# Designing a nanobody against Tir

The target is the bacterial molecular chaperone Tir.

Target sequence: MEMFDGFISAIASEFKIRFHKDMQGSYTTNIEFDNNRSQEVLITLSKDEAGDRIINYYSIVGRLRKDLAELYKYCLQLNTTLDYGALALLDDTLILRNSILLRDCDPVRFMKSLSFIAAKADELEEVLIKENIY

Starting nanobody, numbered sequentially along its chain: QVQLQESGGGLVQAGGSLRLSCAASGTDDVVQRFGWYRQAPGKERELVAGIDLLGIPTYADSVKSRFTISRDNAKNTVYLQMNSLKPEDTAVYYCAARVSSSYYTDYWGQGTQVTVSS

Modelled complex:
């Protein structure tokens, strides 16, 4: 708990980013882009099978309204091009997510991947969800 | 406008079990997070359990190992399995949800009464 909160605090101070901690102990942040767009990233702590603490962070791309094999294939193929994270489907909800061991986490590395996750999720929401290409 | 409807409350003897359900309707947005909260007479509302979109749960210490939270994303529904109930679990249980378009704002249900008798 304190190590995770301390890490988030360090990120907030170093990168001048605001995080909101909910009553459940998870964090959210809103990443702003130059075009007045923004994208929320959710940050949650869990334990792996060995009991090691994992930072999970993800951004919601959107809810898919169609069950299309071609769309799922496209998303899997997109994963090979992503610098950080991976697209995942939770029932009909498409997310872009990453995870890292808390003890291995470096603030600069974390922020690069978090920023990428936010920007890519925003881009894909526009292309895949709002433009309804699939 | 998001609407939350709790069900499954009632009267149960100590040591018994109840399963609460809460369905979110009135939105096409993704429910990012569900929470169950409770409020006993004369006490402040407290978090009982929460679950995020990834299915990662959070529990209050007082209910760990006895309660299990789960969700069905396709149905926009959260569940709370309450085992080994104690009289001190007696409260009104509220469902809360945050959807993708609401930033930090939660929507709340009307609550369902859980009464545990000795």
């Amino acid at each position: 708990m304190e190590m995770f909160d301390g890490f988030i605090s360090a990120i907030a101070s170093e990168f001048k980013i605001r995080f909101h901690k909910d009553m459940q102990g998870s964090y959210t942040t809103n990443i702003e882009f130059d075009n007045n767009r923004s994208q929320e990233v959710l940050i949650t702590l869990s334990k792996d099978e060995a009991g090691d603490r994992i930072i999970n962070y993800y951004s919601i791309v959107g809810r898919l309204r169609k069950d299309l094999a071609e769309l799922y294939k496209y998303c899997l193929q997109l994963n090979t091009t992503l610098d950080y994270g991976a697209l995942a489907l939770l029932d009909d909800t498409l997310i872009l997510r990453n995870s890292i061991l808390l003890r291995d986490c470096d603030p600069v590395r974390f922020m690069k991947s978090l920023s990428f996750i936010a920007a890519k999720a925003d881009e894909l929401e526009e292309v895949l969800i709002k433009e309804n290409i699939y | 406008q998001v609407q939350l409807q709790e069900s499954g409350g009632g009267l149960v003897q100590a040591g018994g079990s109840l399963r609460l359900s809460c369905a979110a309707s009135g939105t096409d947005d993704v429910v990012q997070r569900f929470g169950w909260y409770r409020q006993a007479p004369g006490k402040e509302r407290e978090l009982v359990a929460g679950i995020d979109l990834l299915g990662i749960p959070t529990y209050a210490d007082s209910v760990k190992s006895r309660f299990t939270i789960s969700r069905d994303n396709a149905k926009n529904t959260v569940y709370l399995q309450m085992n080994s109930l104690k009289p001190e679990d007696t409260a009104v249980y509220y469902c809360a949800a945050r959807v993708s378009s609401s930033y930090y704002t939660d929507y709340w249900g009307q609550g369902t009464q859980v009464t545990v008798s000795s």

Every structure and binding effect described here is a computational prediction, not a measurement.

## D28E, D52Y, I56T and Y104V

Do these mutations raise, lower or preserve binding?

Prediction: They lower it sharply, so the starting design remains the reference.

In the reference, binder Asp28 forms a salt bridge with Tir's Arg65, Asp52 hydrogen-bonds to Tir's Thr44, Ile56 rests on its Thr44 and Ser46, and Tyr104 on its His20. The candidate has no reliable pose, and no single mutation can be blamed.

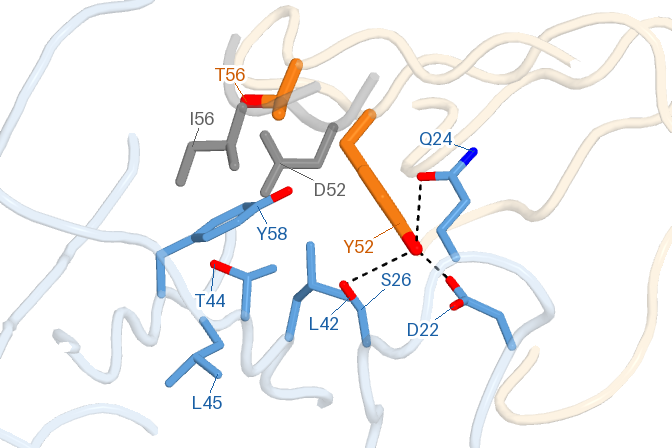
D52Y and I56T near Tir's Thr44 and Tyr58, with old side chains gray, new ones orange and target residues blue. Each close-up shows one of several predicted models, with close polar atoms joined by dashes; a bond that most other predictions lack is treated as absent in the text.

## D29E, G35I, G50L and I51V

Is this candidate an improvement on the reference?

Prediction: No, a large step backward.

Binder residue 29 only grazes Tir's Arg63, and the others its Gln24, yet the model cannot confidently place the candidate. Bulky replacements for glycine may crowd the fold or the interface.

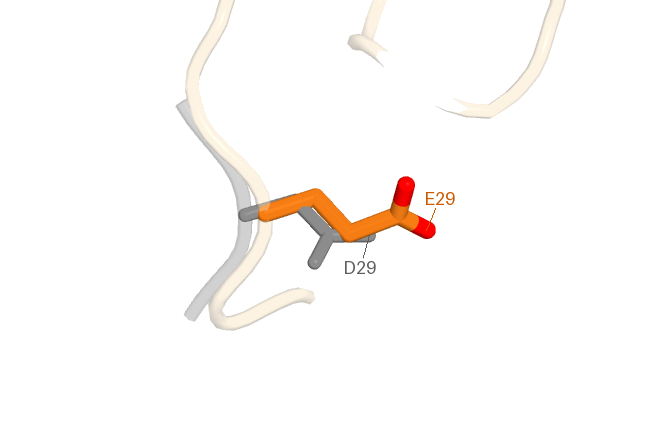
D29E, with no target residue near enough to draw.

## Y104G

How does this mutation change engagement with Tir?

Prediction: It weakens engagement.

Tyr104, in the binder's CDR3 loop, lies against Tir's His20. Glycine removes the ring and adds flexibility, which may explain why no dependable pose emerges.

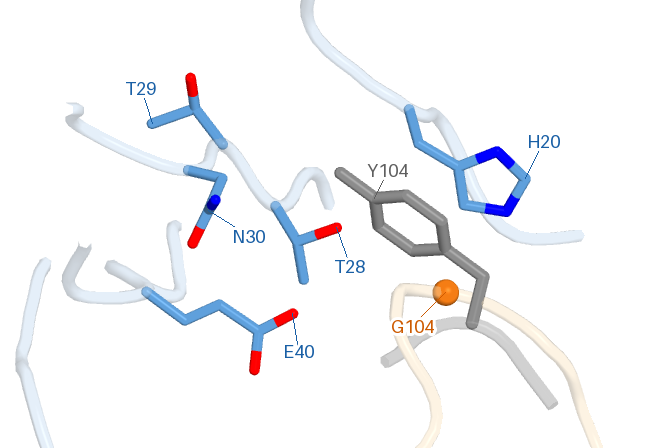
Y104G beside Tir's His20, Thr28 and Asn30.

## L54I

Does this mutation tighten or loosen the complex?

Prediction: It tightens it greatly, and the candidate becomes the reference.

Like leucine, this CDR2 isoleucine sits against Tir's Asn56 and Tyr58. Elsewhere, binder Asp52 gains a hydrogen bond to Tyr58 and Val30 reaches Tir's Arg63, while binder Asn76 and Gln32 lose contact with Arg63 and Tir's Ile60, respectively. Branching nearer the backbone may seat the loop better.

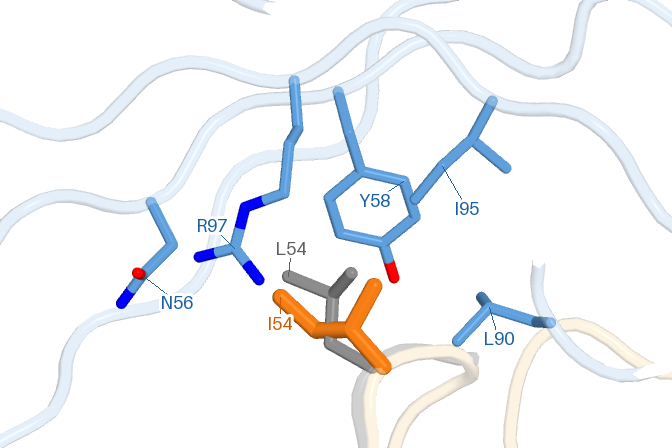
L54I beside Tir's Asn56 and Tyr58.

## D52G and I56F

Before ordering this pair, should we expect it to hurt binding?

Prediction: Yes, binding suffers badly.

Glycine cannot make binder Asp52's hydrogen bonds to Tir's Thr44 and Tyr58. Phenylalanine may be too large where Ile56 meets Tir's Thr44, Ser46 and Asn56. Either could explain the uncertain pose.

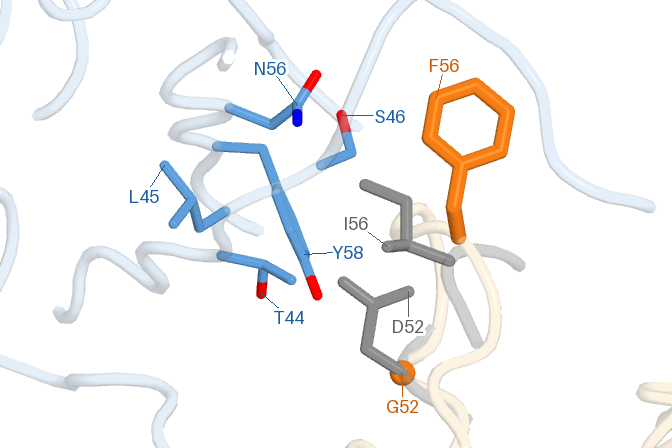
I56F and D52G, laid onto the reference pose, near Tir's Thr44, Ser46 and Tyr58.

## Y104F

Does this mutation raise, lower or preserve binding?

Prediction: It lowers it.

Binder Tyr104 now touches Tir's His20 and Thr28, whereas phenylalanine keeps only His20. The hydroxyl seems to help position the ring on this polar patch.

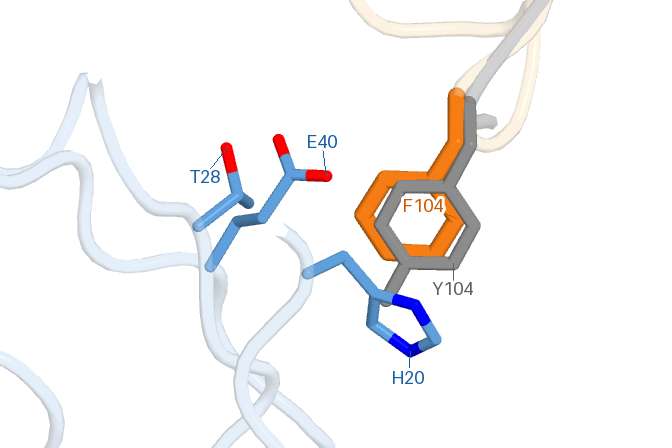
Y104F beside Tir's His20 and Thr28.

## I51T and D52N

Does this pair improve on the reference?

Prediction: No, it falls far behind.

Binder Ile51 merely brushes Tir's Gln24, while Asp52 hydrogen-bonds to its Thr44 and Tyr58. No trustworthy pose results. Neutral asparagine may accept those bonds less well, though threonine could also unsettle the loop.

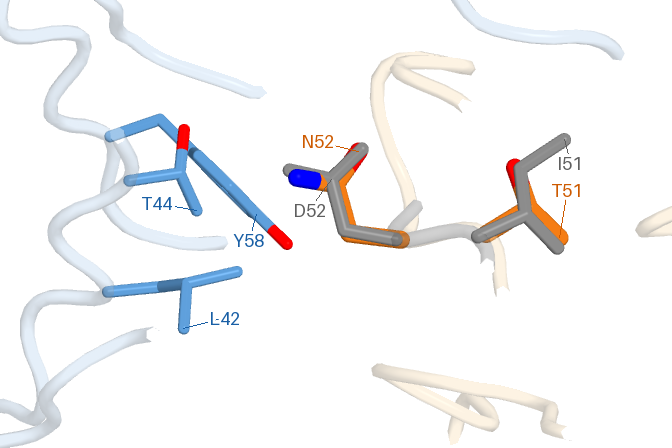
D52N and I51T near Tir's Thr44 and Tyr58.

## V30I, R33L, S100R and D106Y

What do these mutations do to engagement?

Prediction: They strengthen it, and all are carried into the new reference.

Binder Ser100 has no lasting contact, but arginine reaches Tir's Ile60, hydrogen-bonds to its backbone and forms a salt bridge with Tir's Glu125. Binder Tyr106 covers Tir's Met23, which aspartate only skims. Binder Leu33 still touches Tir's Asp22, without the salt bridge, and Ile30 keeps Tir's Ile60 and Thr93 but leaves its Arg63.

Meanwhile, binder Arg98 trades a salt bridge with Tir's Glu40 for a hydrogen bond to its Thr28, and Phe34 loses a backbone bond to its Gln24. The credit belongs to the whole set.

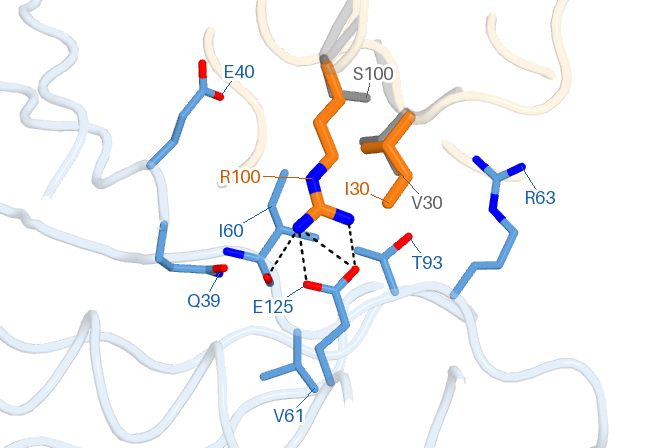
V30I and S100R near Tir's Ile60, Thr93 and Glu125.

## D52N and R98L

Does this pair tighten or loosen the complex?

Prediction: It loosens it severely.

Binder Asn52 scarcely meets Tir's Thr44 and Tyr58, and Leu98 loses arginine's hydrogen bond to Tir's Thr28. New binder contacts with Tir's Gln24 apparently cannot make up for these polar losses.

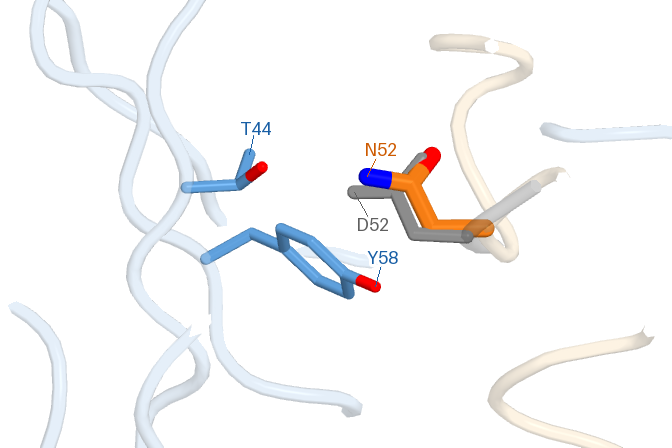
D52N beside Tir's Thr44 and Tyr58.

## L33I, F34H, G50A and Y106F

Would ordering these mutations mean giving up binding?

Prediction: Yes, binding suffers.

Binder Ile33 and Ala50 gain packing against Tir's Gln24, while His34 loses phenylalanine's faint touch there. Binder Phe106 stays on Tir's Met23. These contacts do not explain the decline.

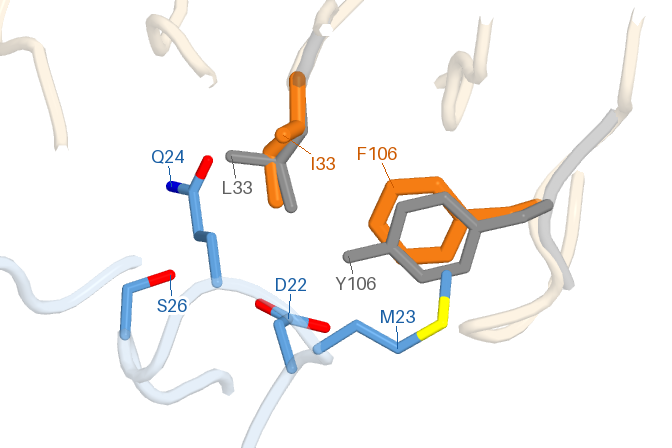
L33I and Y106F near Tir's Asp22, Met23 and Gln24.

## I54L, I56L, Y104F and Y106I

Is binding raised, lowered or preserved here?

Prediction: It is lowered considerably.

The set alters binder side chains resting on Tir's Asn56, Tyr58, His20 and Met23, leaving no convincing pose. It reverses the favorable L54I and repeats the unfavorable Y104F, so both are suspects.

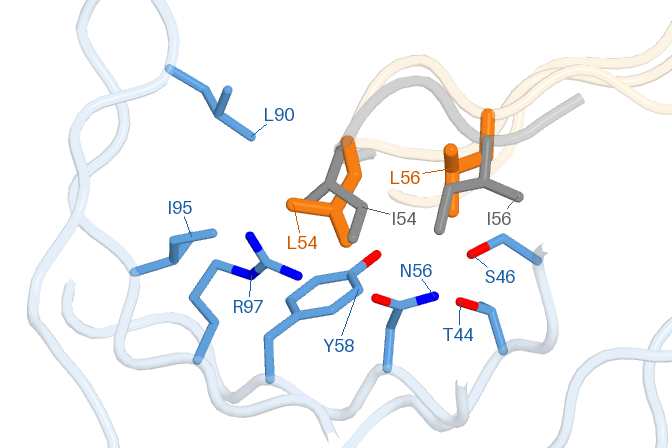
I54L and I56L near Tir's Ser46, Asn56 and Tyr58.

## D29R and Q32V

Is this candidate better than the reference?

Prediction: Yes, an improvement, and it becomes the reference.

In CDR1, residue 29 still only grazes Tir's Arg63. Binder Val32 gives up glutamine's hydrogen bond to Tir's Glu40 but stays on its Leu42, a suitable nonpolar partner. Binder Ser101 and Phe34 gain backbone hydrogen bonds with Tir's Glu40 and Gln24, respectively. These may outweigh binder Asp72 approaching Tir's like-charged Asp91, though neither mutation is tested alone.

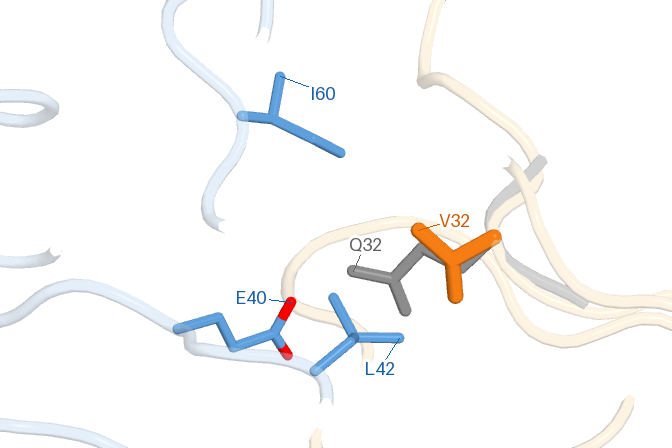
Q32V beside Tir's Glu40, Leu42 and Ile60.

## R98W

How does this mutation affect engagement?

Prediction: It weakens engagement greatly.

Tryptophan leans on Tir's Thr28 without arginine's hydrogen bond, and binder Tyr104 loses the bond it now makes to Tir's Asn30. As with leucine earlier, hydrophobic bulk seems a poor substitute for a flexible, charged donor.

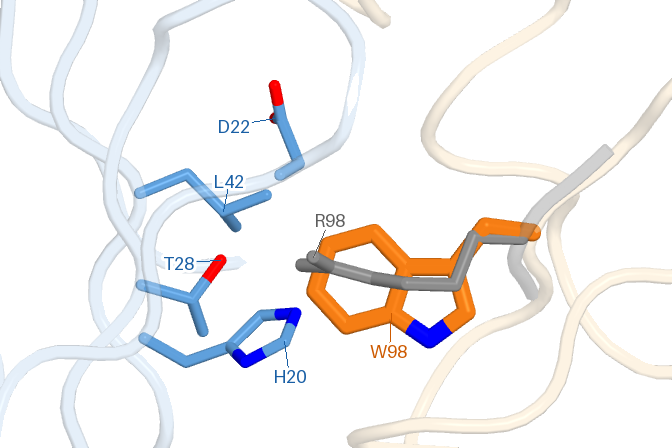
R98W near Tir's His20, Asp22 and Thr28.

## L33F, I51L, I54L and Y106L

Does this set tighten or loosen the complex?

Prediction: It loosens it markedly.

Binder Phe33 shifts from Tir's Asp22 to its Gln24, which residue 51 still just brushes. Binder Leu54 loses Tir's Asn56, and Leu106 loses tyrosine's packing and hydrogen bond at Tir's Met23. Binder Asp52's bond to Tir's Tyr58, which arrived with L54I, also disappears. New bonds elsewhere evidently fall short.

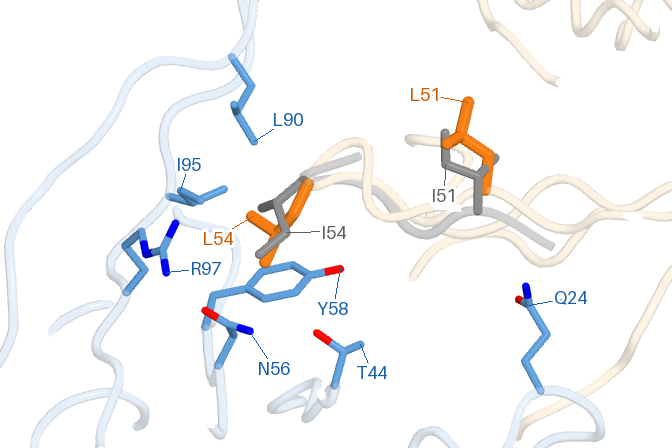
I54L and I51L near Tir's Gln24, Asn56 and Tyr58.

## L33G, L53E, S101A and Y106F

If we order this candidate, should we expect weaker binding?

Prediction: Yes, much weaker.

The pose is unresolved. L53E puts a charge where the binder's leucine nestles against Tir's Tyr58, Ile60 and Leu90, a plausible cause. But L33G also removes the side chain touching Tir's Asp22, and Y106F the hydroxyl that likely bonds to its Met23 backbone. Binder Ser101 contacts Tir's Glu40 through a backbone bond, which alanine could in principle keep.

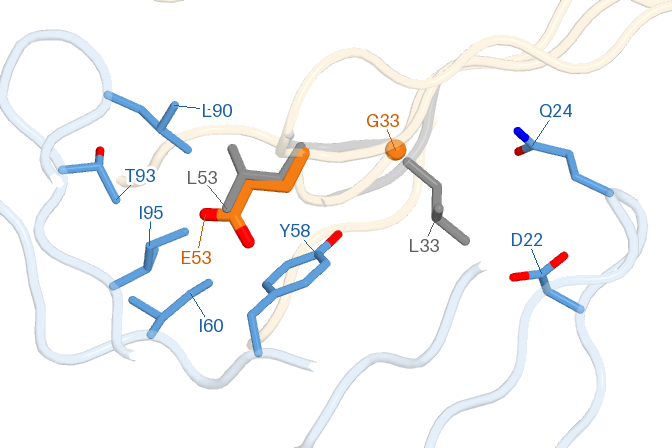
L53E and L33G, laid onto the reference pose, near Tir's Asp22, Tyr58, Ile60 and Leu90.

## F34N, G50Y, I51L and Y104S

Do these mutations raise, lower or preserve binding?

Prediction: They lower it steeply.

The model finds no credible pose. Serine is probably too short to replace binder Tyr104 against Tir's His20, Thr28 and Asn30. The other mutations lie near Tir's Gln24, where a tyrosine in place of glycine may not fit.

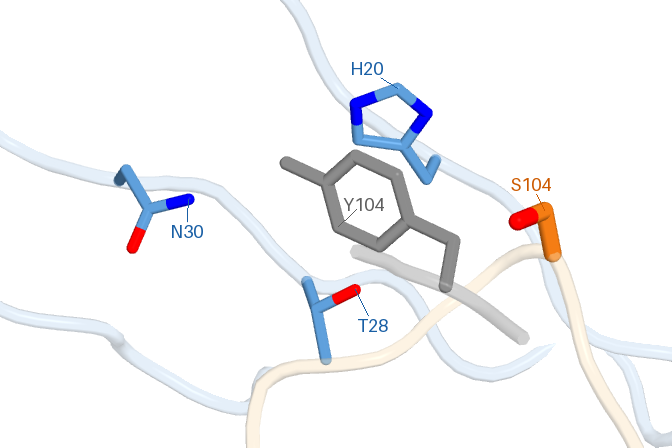
Y104S beside Tir's His20, Thr28 and Asn30.

## What Tir wants from a binder

The best design carries D29R, V30I, Q32V, R33L, L54I, S100R and D106Y. It is predicted to bind far better than the start, with a confidently modelled interface.

Final sequence: QVQLQESGGGLVQAGGSLRLSCAASGTDRIVVLFGWYRQAPGKERELVAGIDLIGIPTYADSVKSRFTISRDNAKNTVYLQMNSLKPEDTAVYYCAARVRSSYYTYYWGQGTQVTVSS

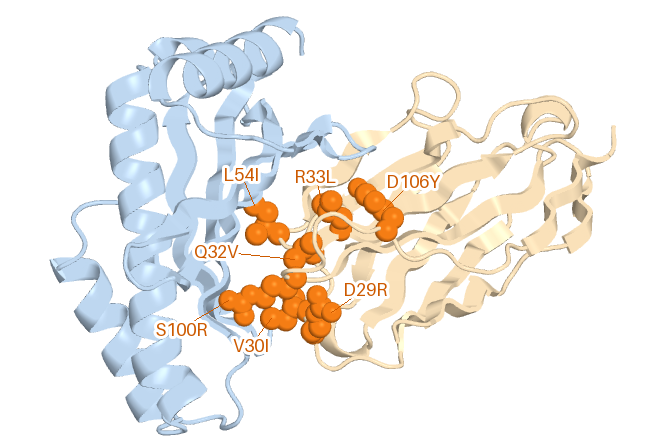
The whole final complex, with Tir pale blue, the binder pale orange and side chains that differ from the start as orange spheres.

In CDR2, the predictions favor Asp52 to accept hydrogen bonds from Tir's Thr44 and Tyr58, Leu53 against its hydrophobic Tyr58, Ile60 and Leu90, and isoleucines at 54 and 56 beside its Asn56. Isoleucine over leucine at 54 is the clearest single gain.

In CDR3, they favor side chains that combine reach with hydrogen bonding: Arg98 for Tir's Thr28, Arg100 for its Ile60 backbone and Glu125, Tyr104 for its His20, Thr28 and Asn30, and Tyr106 for its Met23. In CDR1, aliphatic residues at 30, 32 and 33 cover Tir's Ile60, Leu42 and Asp22. Support for these CDR1 choices, Arg100 and Tyr106 comes only from combined mutations.

The predictions argue most directly against tryptophan at binder position 98 and glycine or phenylalanine at 104. With less certainty, they also discourage replacing Asp52, putting a charge at 53, or adding bulk at Gly35 and Gly50.